# Designing a minibinder against a PTS EIIA type-4 domain

## The target and its site

The target was a PTS EIIA type-4 domain-containing protein from Erysipelotrichales.

Target sequence: MKILLLSHGMFARELVNSCMFIVQNAIEIEAICLDEEGIDKFSKKLNSYLNKNKDSSILFFCDLKHGSPYNQLLINLLTNEVKDYRIISGMNLPMLLQAITMREVTKDLNEIAIKVNEAGIEGVCLDEQEE

The binder was a minibinder of 64 residues.

Starting sequence: MSEEDEKEKEEILEQIKNGEDAEKVRRKIQRFLNKLDKKYGPQPAVDVSELIYALREAKKAEKQ

Computed backbone of the complex, before any changes:
């Protein structure tokens, strides 16, 4: 299973960097960032990735549901025959860490996506105040 | 999005419902996204996924 992160600006790249700081053997994790080069270059990078990895199971992470990276992913998937994929939005570090752990345990991408989504939700916590 | 942009979105949605060629409609959606990106810059939340999901469903119906 492969992992691709998509974001406005460098968030996806820096999230991968933070993850690799924690998990030193994290492989098959890539980021494509929508930056100053614009949506056309973002789309070309994305299509290259999709075509290269079409026979793999892929877990996609997007920073924002309905954001430009998310929308571009959806439209590019219509023309690329990616065998097996799932998409999670609102990405955070707990999600990425869980995805790495889960892909060593199971090949069931749907099970992985469910557990990753749960980890992301549980990783967002407002600490209780004393009294 | 402007009134003009919303009308273009609705036009594309109608073309999907009328059974226009899937690849031609996909290209129209891509041009629409590129136009929005040039006009407003990268979008944090513009719900054009309605168009993409509608096209996906139309493609499934054609395979039946």
């Amino acid at each position: 299973m492969k992992i691709l992160l998509l974001s406005h600006g460098m968030f996806a790249r820096e999230l991968v960097n933070s993850c690799m700081f924690i998990v030193q053997n994290a492989i098959e994790i890539e980021a494509i960032c929508l930056d100053e080069e614009g949506i056309d270059k973002f789309s070309k990078k994305l299509n290259s990735y999709l075509n290269k990895n079409k026979d793999s199971s892929i877990l996609f992470f997007c920073d924002l549901k309905h954001g430009s990276p998310y929308n571009q992913l959806l439209i590019n998937l219509l023309t690329n025959e990616v065998k097996d994929y799932r998409i999670i939005s609102g990405m955070n570090l707990p999600m990425l860490l869980q995805a790495i752990t889960m892909r060593e345990v199971t090949k069931d991408l749907n099970e992985i996506a469910i557990k990753v989504n749960e980890a992301g939700i549980e990783g967002v916590c407002l600490d209780e105040q004393e009294e | 999005m402007s009134e003009e942009d919303e009308k273009e979105k609705e036009e594309i949605l109608e073309q999907i419902k009328n059974g226009e060629d899937a690849e031609k409609v996909r290209r129209k959606i891509q041009r629409f996204l590129n136009k929005l990106d040039k006009k407003y810059g990268p979008q944090p939340a513009v719900d054009v996924s309605e168009l993409i999901y509608a096209l996906r469903e139309a493609k499934k119906a054609e395979k039946q």

The site centred on the target's loop from Leu64 to Gly67, which included His66, and the helix after it. That helix presented polar Ser68, Asn71 and Gln72, then hydrophobic Leu74, Ile75 and Leu78. The binder met this surface with helix 2, helix 3 and their connecting loop.

All structures and binding effects here were computed, and none is an experimental finding. Each step mutated the incumbent, meaning the best binder so far, and was judged against it. Residues belong to the binder unless marked as the target's.

## Ala45→Ser

The Ala45→Ser variant kept roughly the predicted binding strength of the starting design, which remained the incumbent. Both residues at this loop position only grazed target Lys65, His66 and Gly67, so the added hydroxyl apparently found no useful partner.

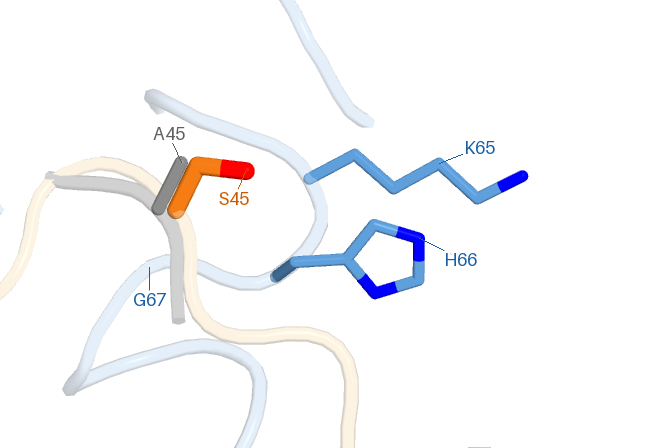
Ala45→Ser, with the old side chain in gray, the new one in orange, and target Lys65, His66 and Gly67 in blue. The close-ups each come from a single predicted structure, whose polar contacts are dashed; the discussion ignores those that don't recur across predictions.

## Val46→Glu

With Val46→Glu, the binder was predicted to outperform the incumbent by a wide margin, and the mutation was carried forward. At the start of helix 3, Val46 had made backbone hydrogen bonds to target His66 and Asn71. Glutamate instead lay against that histidine, while Ala45 took over the bond to its backbone.

Pro44 also gained contact with target His66, and Asp37 a hydrogen bond to target Ser68. In exchange, Leu33 left target Ile75, Pro42 left target Leu34, and Gln43 lost its backbone pairing with target Ser68. An acidic side chain can suit a histidine neighbour, but the gain may also have reflected this broader resettling.

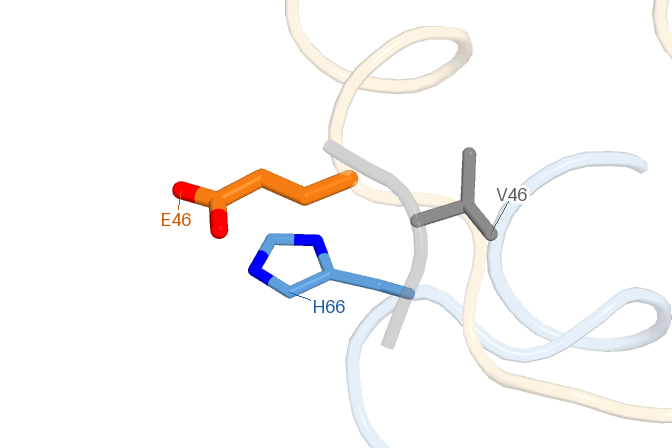
Val46→Glu beside target His66, with the old binder superimposed on the new pose.

## Glu23→Ala/Tyr53→Ser

Under Glu23→Ala/Tyr53→Ser, predicted binding suffered, and the pair was dropped. Glu23 in helix 2 had merely brushed target Thr79, whereas Tyr53 in helix 3 had hydrogen-bonded to target Tyr70 and rested against target Leu74. Neither replacement held a lasting contact, although Arg56 gained a hydrogen bond to target Tyr85. Losing the tyrosine seemed the likelier cause, but neither mutation was tested alone.

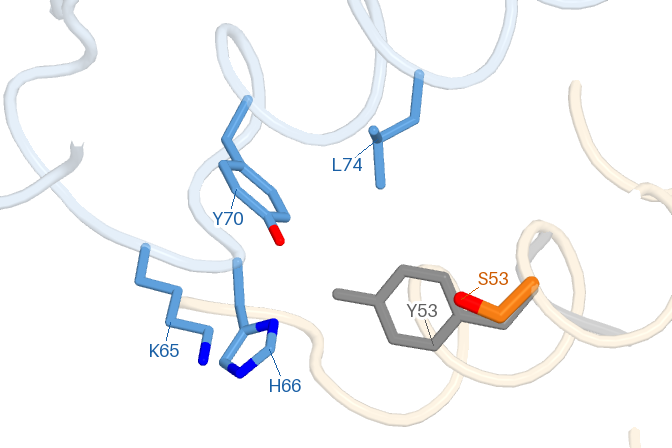
Tyr53→Ser with target Lys65, His66, Tyr70 and Leu74.

## Leu33→Lys

Leu33→Lys was a predicted gain for binding and joined the incumbent. In helix 2, leucine had leaned on target Asn71. Lysine kept that contact, reached target Ile75, and hydrogen-bonded to target Gln72 and Ser68, including the serine's backbone. Nearby, Arg26 gained contact with target Leu78, and Gln30 with target Ile75.

Lysine plausibly suited this boundary between polar and hydrophobic surface because its carbon chain can pack while its amino group donates hydrogen bonds.

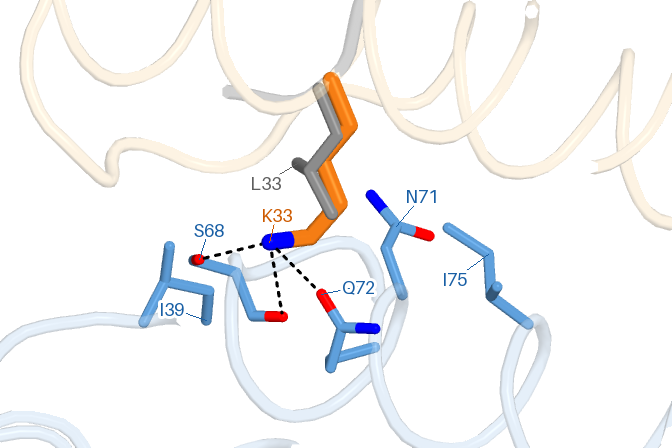
Leu33→Lys with target Ile39, Ser68, Asn71, Gln72 and Ile75.

## Asn34→Tyr

The modelled interaction of the Asn34→Tyr variant lost strength, so asparagine stayed. From helix 2, it had only skimmed target Ile39, while tyrosine settled against that residue and hydrogen-bonded to target Asp40. These contacts did not explain the loss, a reminder that a fuller interface need not be a more favourable one.

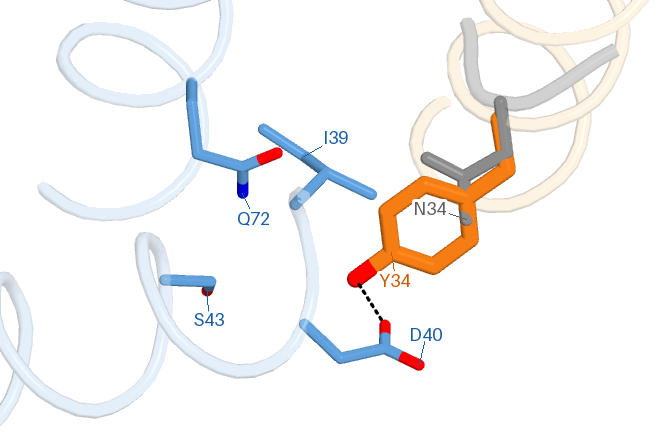
Asn34→Tyr with target Ile39, Asp40, Ser43 and Gln72.

## Tyr53→Leu

With Tyr53→Leu, the binder was predicted to perform like the incumbent, which was retained. Leucine gave up the hydrogen bond to target Tyr70 and scarcely reached target Leu74, while Ile29 lost contact with target Ile75. The tyrosine's hydrogen bond therefore looked dispensable. The earlier loss with serine might have come from its smaller, polar side chain or from the accompanying Glu23→Ala.

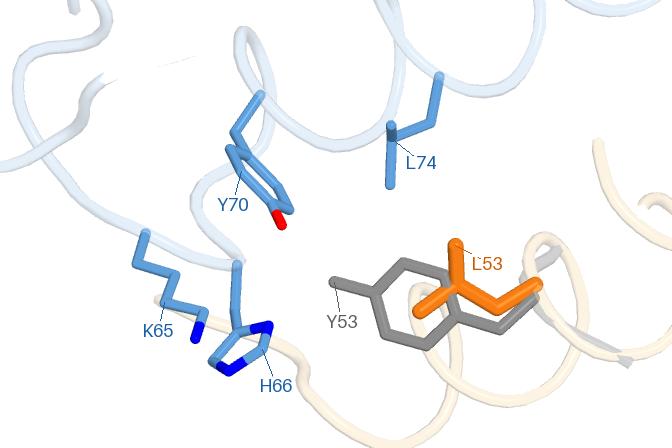
Tyr53→Leu with target Lys65, His66, Tyr70 and Leu74.

## Lys7→Arg/Arg56→Lys

Under Lys7→Arg/Arg56→Lys, computed binding was essentially unaffected, and neither mutation was kept. Position 7 in helix 1 did not engage the target with either residue. In helix 3, Arg56 had lightly touched target Leu74, Leu78 and Tyr85. Lysine sat more firmly against target Leu78 and hydrogen-bonded to that tyrosine, without evident net benefit.

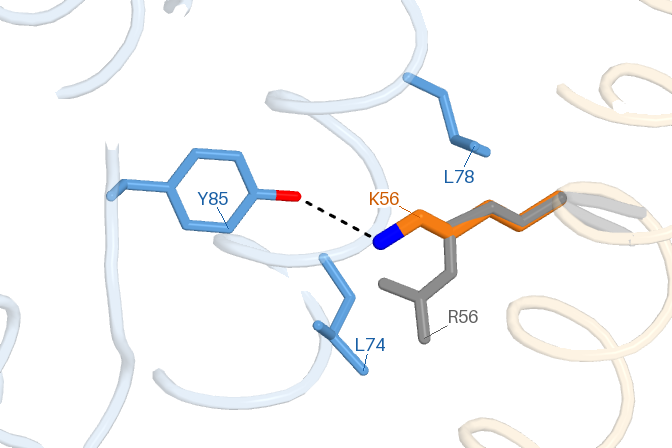
Arg56→Lys with target Leu74, Leu78 and Tyr85.

## Arg26→His/Lys33→Thr

Arg26→His/Lys33→Thr was a large predicted loss for binding and was discarded. The variant could not be placed reliably on the target, so its contacts were unknown. In the incumbent, Arg26 lay against target Leu78 and Thr79, and Lys33 bonded to target Ser68 and Gln72. Shortening both long, positive side chains may have deprived helix 2 of its hold, though their effects could not be separated.

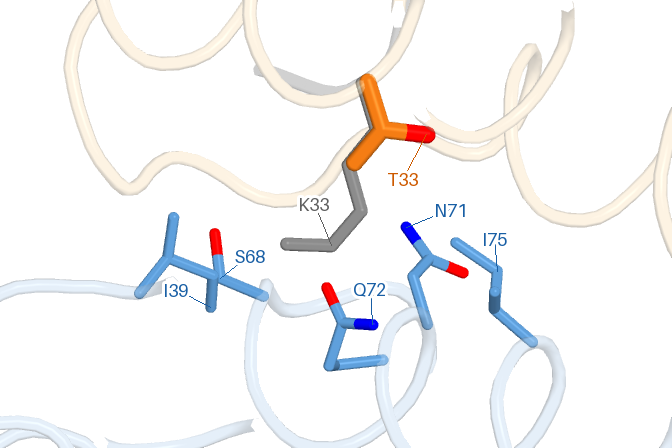
Lys33→Thr with target Ile39, Ser68, Asn71, Gln72 and Ile75.

## Glu46→Asp

The Glu46→Asp variant made a weaker predicted interaction than the incumbent, so glutamate stayed. Both acids rested against target His66, but with aspartate, Pro44 lost a contact with target Leu64. Since aspartate has the same charge and one less methylene, reach or local backbone shape probably mattered beyond charge alone.

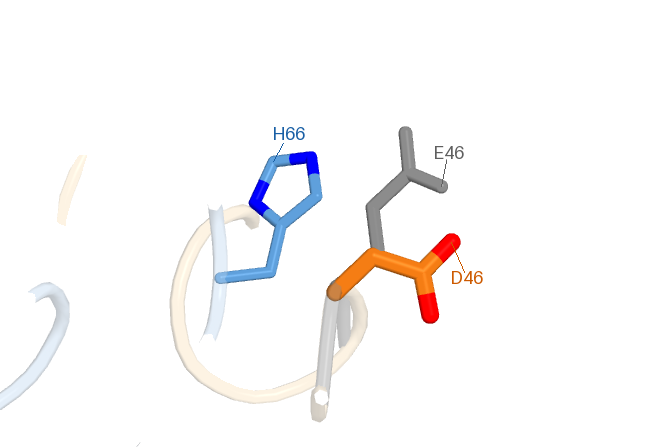
Glu46→Asp beside target His66.

## Ser49→Leu/Ile52→Trp

With Ser49→Leu/Ile52→Trp, the binder fell far below the incumbent in the predictions and was set aside. On helix 3, Ser49 had hydrogen-bonded to target His66 and Asn71, and Ile52 had nestled among target Asn71, Leu74, Ile75 and Leu78. No dependable bound arrangement emerged for the variant. The pair removed a hydroxyl and added bulk to a close-fitting face, making crowding a reasonable but unconfirmed explanation.

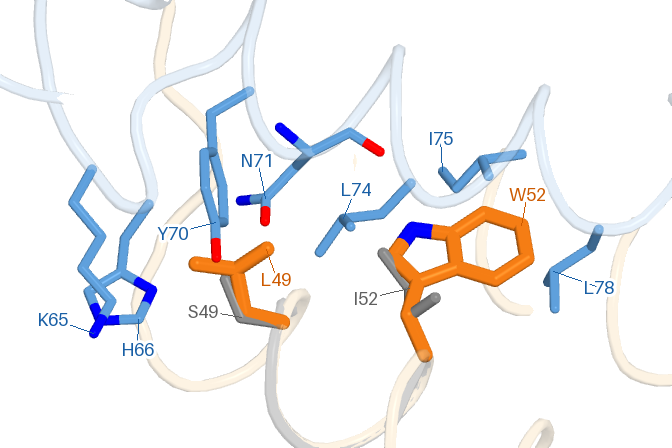
Ser49→Leu/Ile52→Trp superimposed on the earlier design's pose, with target His66, Asn71, Leu74, Ile75 and Leu78.

## Ile52→Ser

Under Ile52→Ser, predicted binding hardly changed, and the incumbent stood. Of isoleucine's contacts, serine preserved only that with target Leu74. However, Ser49 gained a backbone hydrogen bond to target Asn71, Leu55 met target Leu78, and Arg56 bonded to target Tyr85. These neighbours may have compensated for the missing hydrophobic side chain.

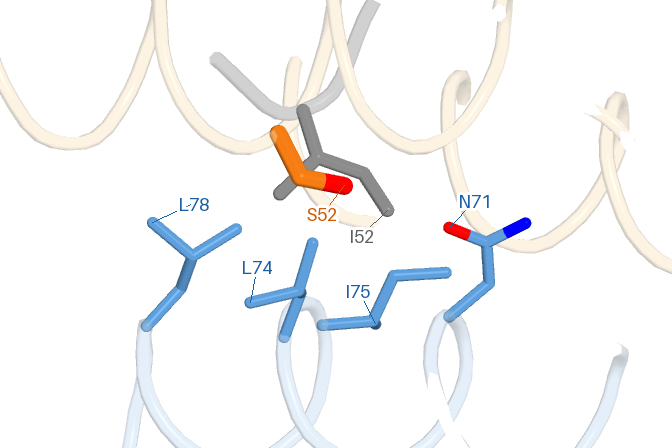
Ile52→Ser with target Asn71, Leu74, Ile75 and Leu78.

## Pro42→Tyr/Ala45→Ser

Pro42→Tyr/Ala45→Ser was a gain for modelled binding, and both loop mutations entered the incumbent. Tyrosine kept proline's backbone hydrogen bond to target His8, but traded packing there for contact with target Leu34 and Ser68. Serine preserved alanine's backbone bonds to target His66 and Asn71, while Pro44 lost touch with target Leu64.

The aromatic ring's longer reach was the likelier source of the gain, since Ala45→Ser alone had been neutral. That test, however, preceded the loop's rearrangement, so a contribution from serine remained possible.

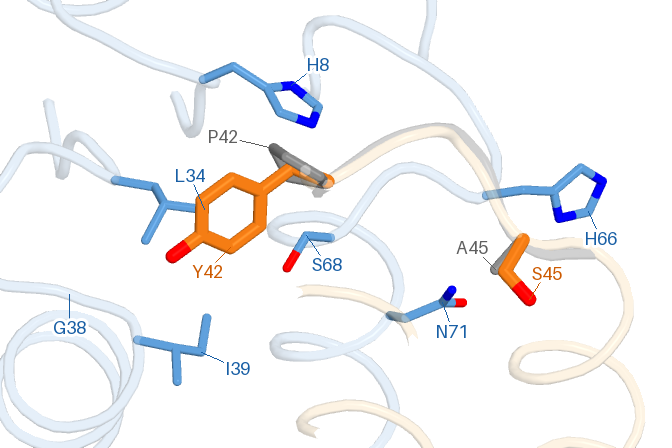
Pro42→Tyr/Ala45→Ser with target His8, Leu34, His66, Ser68 and Asn71.

## Arg26→Tyr/Glu46→Asn

The predicted interaction of the Arg26→Tyr/Glu46→Asn variant weakened sharply, and the pair was rejected. Tyrosine retained arginine's contacts with target Ile75 and Thr79 but lost target Leu78, as did Arg56. Asparagine stayed against target His66 and even added a hydrogen bond to it. Reduced cover of the leucine, or removal of either charge, could have outweighed that bond.

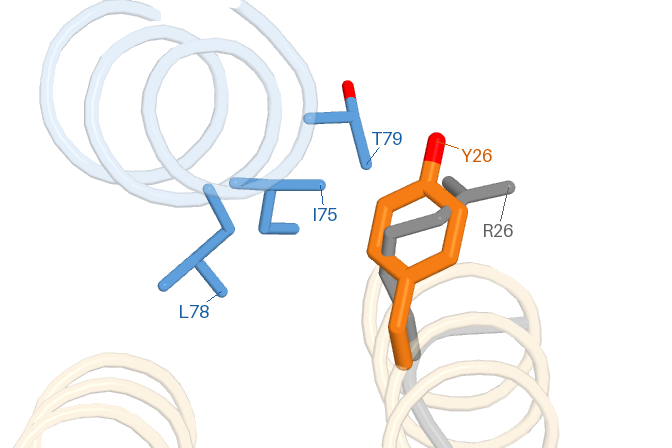
Arg26→Tyr with target Ile75, Leu78 and Thr79.

## Ser45→Glu

With Ser45→Glu, the binder was computed to underperform the incumbent, so serine stayed. The backbone hydrogen bonds to target His66 and Asn71 survived, leaving the loss unexplained by contacts. A larger, charged residue next to Glu46 may have been harder to accommodate than alanine or serine.

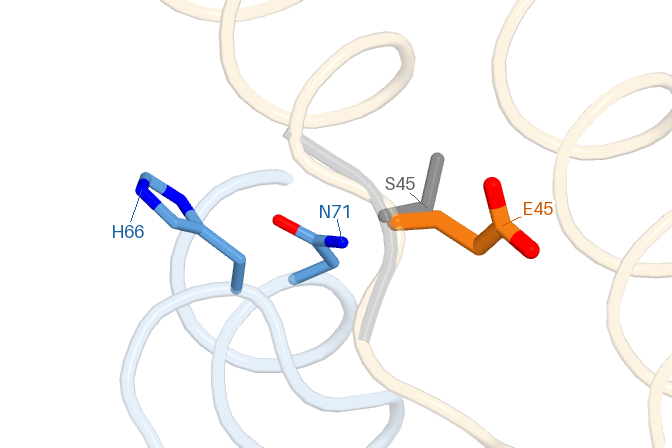
Ser45→Glu with target His66 and Asn71.

## Ser49→Thr

Under Ser49→Thr, expected binding stayed about level, and the mutation was not adopted. Threonine preserved the hydrogen bonds to target His66 and Asn71 and added contact with target Tyr70. The position apparently had room for an extra methyl group on a side chain that retained its hydroxyl.

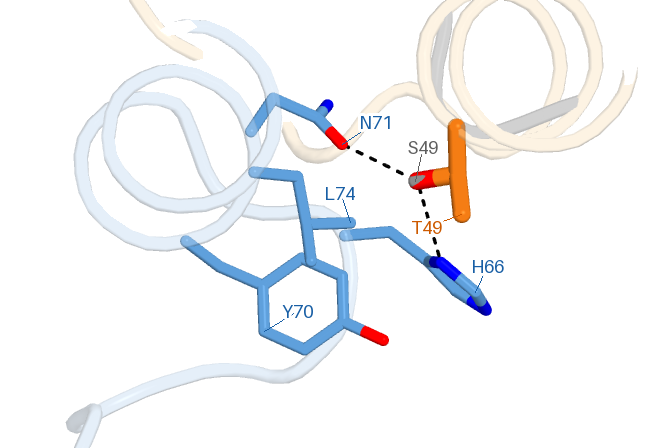
Ser49→Thr with target His66, Tyr70, Asn71 and Leu74.

## Ile52→Leu

Ile52→Leu was a non-event for predicted binding, and isoleucine remained. Leucine still met target Asn71, Leu74 and Ile75 but no longer reached target Leu78. Together with the serine result, this suggested that isoleucine's exact shape mattered little, despite its central location.

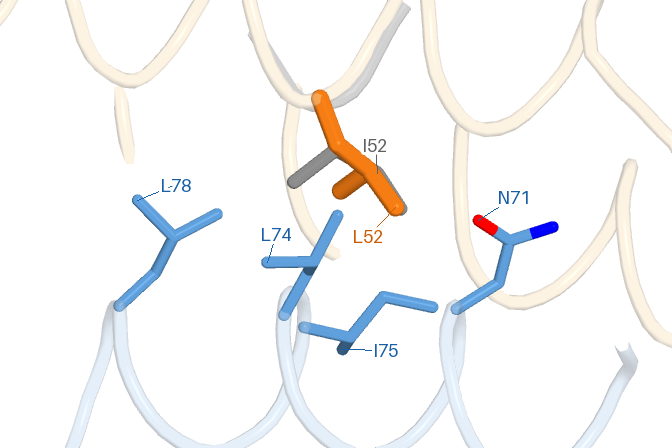
Ile52→Leu with target Asn71, Leu74, Ile75 and Leu78.

## Gln30→Ala/Tyr53→Phe

The Gln30→Ala/Tyr53→Phe variant lost modelled binding strength and was not kept. Alanine in helix 2 still touched target Ile75, and phenylalanine still touched target Leu74, but the respective hydrogen bonds to target Gln72 and Tyr70 disappeared. Arg26 also left target Ile75. Because Tyr53→Leu had shed the tyrosine's bond without clear cost, suspicion fell on Gln30→Ala, although it was never isolated.

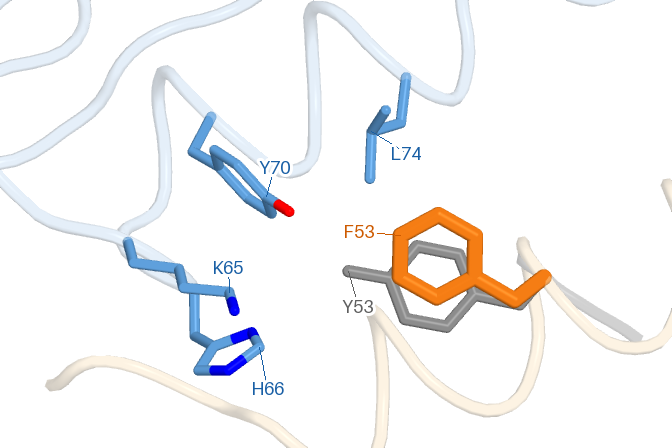
Tyr53→Phe with target Lys65, His66, Tyr70 and Leu74.

## Pro44→Ile/Ser49→Trp

With Pro44→Ile/Ser49→Trp, the binder was predicted to trail the incumbent, and both mutations were dropped. In the loop, isoleucine kept contact with target His66 and exchanged target Gly67 for target Leu64. Tryptophan lay against the same histidine but lacked serine's hydrogen bonds to it and to target Asn71.

Tyr53 also lost target Tyr70 and Leu74, and Arg26 lost target Ile75. A bulky ring might have displaced these contacts, though replacing the rigid proline could also have unsettled the loop.

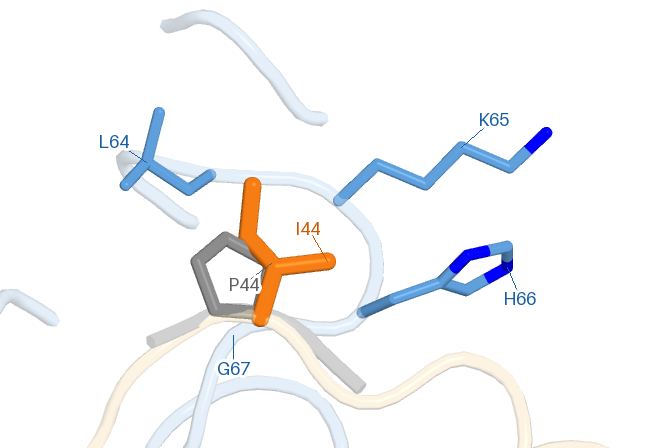
Pro44→Ile with target Leu64, Lys65, His66 and Gly67.

## Lys59→Ser

Under Lys59→Ser, predicted binding was about the same, and lysine was retained. Near the end of helix 3, it had hydrogen-bonded to the backbone of target Leu78, whereas serine made no persistent contact. This peripheral bond probably contributed little, as is common where water competes for the same groups.

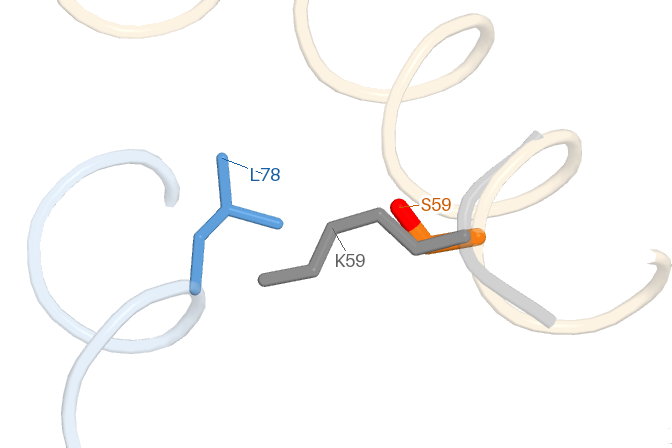
Lys59→Ser beside target Leu78.

## The final design

The best design carried Leu33→Lys/Pro42→Tyr/Ala45→Ser/Val46→Glu. It was predicted to bind far better than the starting design, and its interface was modelled with confidence.

Final sequence: MSEEDEKEKEEILEQIKNGEDAEKVRRKIQRFKNKLDKKYGYQPSEDVSELIYALREAKKAEKQ

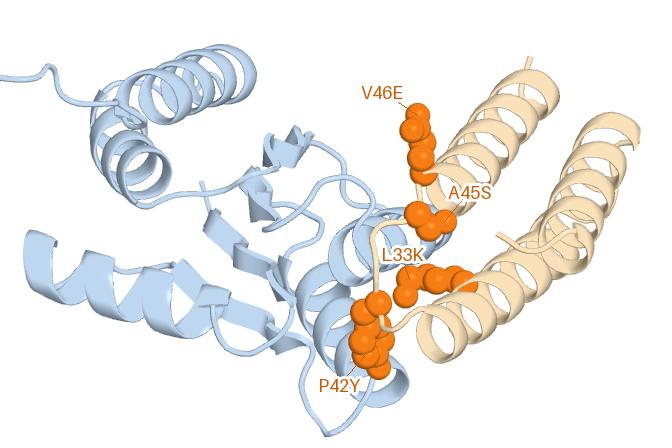
The final complex, with the target in pale blue, the binder in pale orange, and the side chains of Leu33→Lys/Pro42→Tyr/Ala45→Ser/Val46→Glu as orange spheres.

## What this target wanted from a binder

The predictions most clearly favoured glutamate at binder position 46, against target His66, and lysine at 33, bonding to target Ser68 and Gln72. They also favoured tyrosine at 42, reaching target Leu34, together with a small residue at 45, whose backbone paired with the target loop.

Less directly, paired mutations supported keeping arginine at 26 over the target's hydrophobic patch, glutamine at 30 beside target Gln72, and proline at 44. Position 49 appeared to suit a small hydroxyl side chain, serine or threonine, bonding to target His66 and Asn71. Further along helix 3 there was more freedom, with serine or leucine tolerated at 52, leucine at 53, lysine at 56 and serine at 59.

The predictions argued against aspartate at 46, glutamate at 45 and tyrosine at 34. The largest predicted losses came from enlarging 49 and 52 together, or from replacing Arg26 along with either Lys33 or Glu46.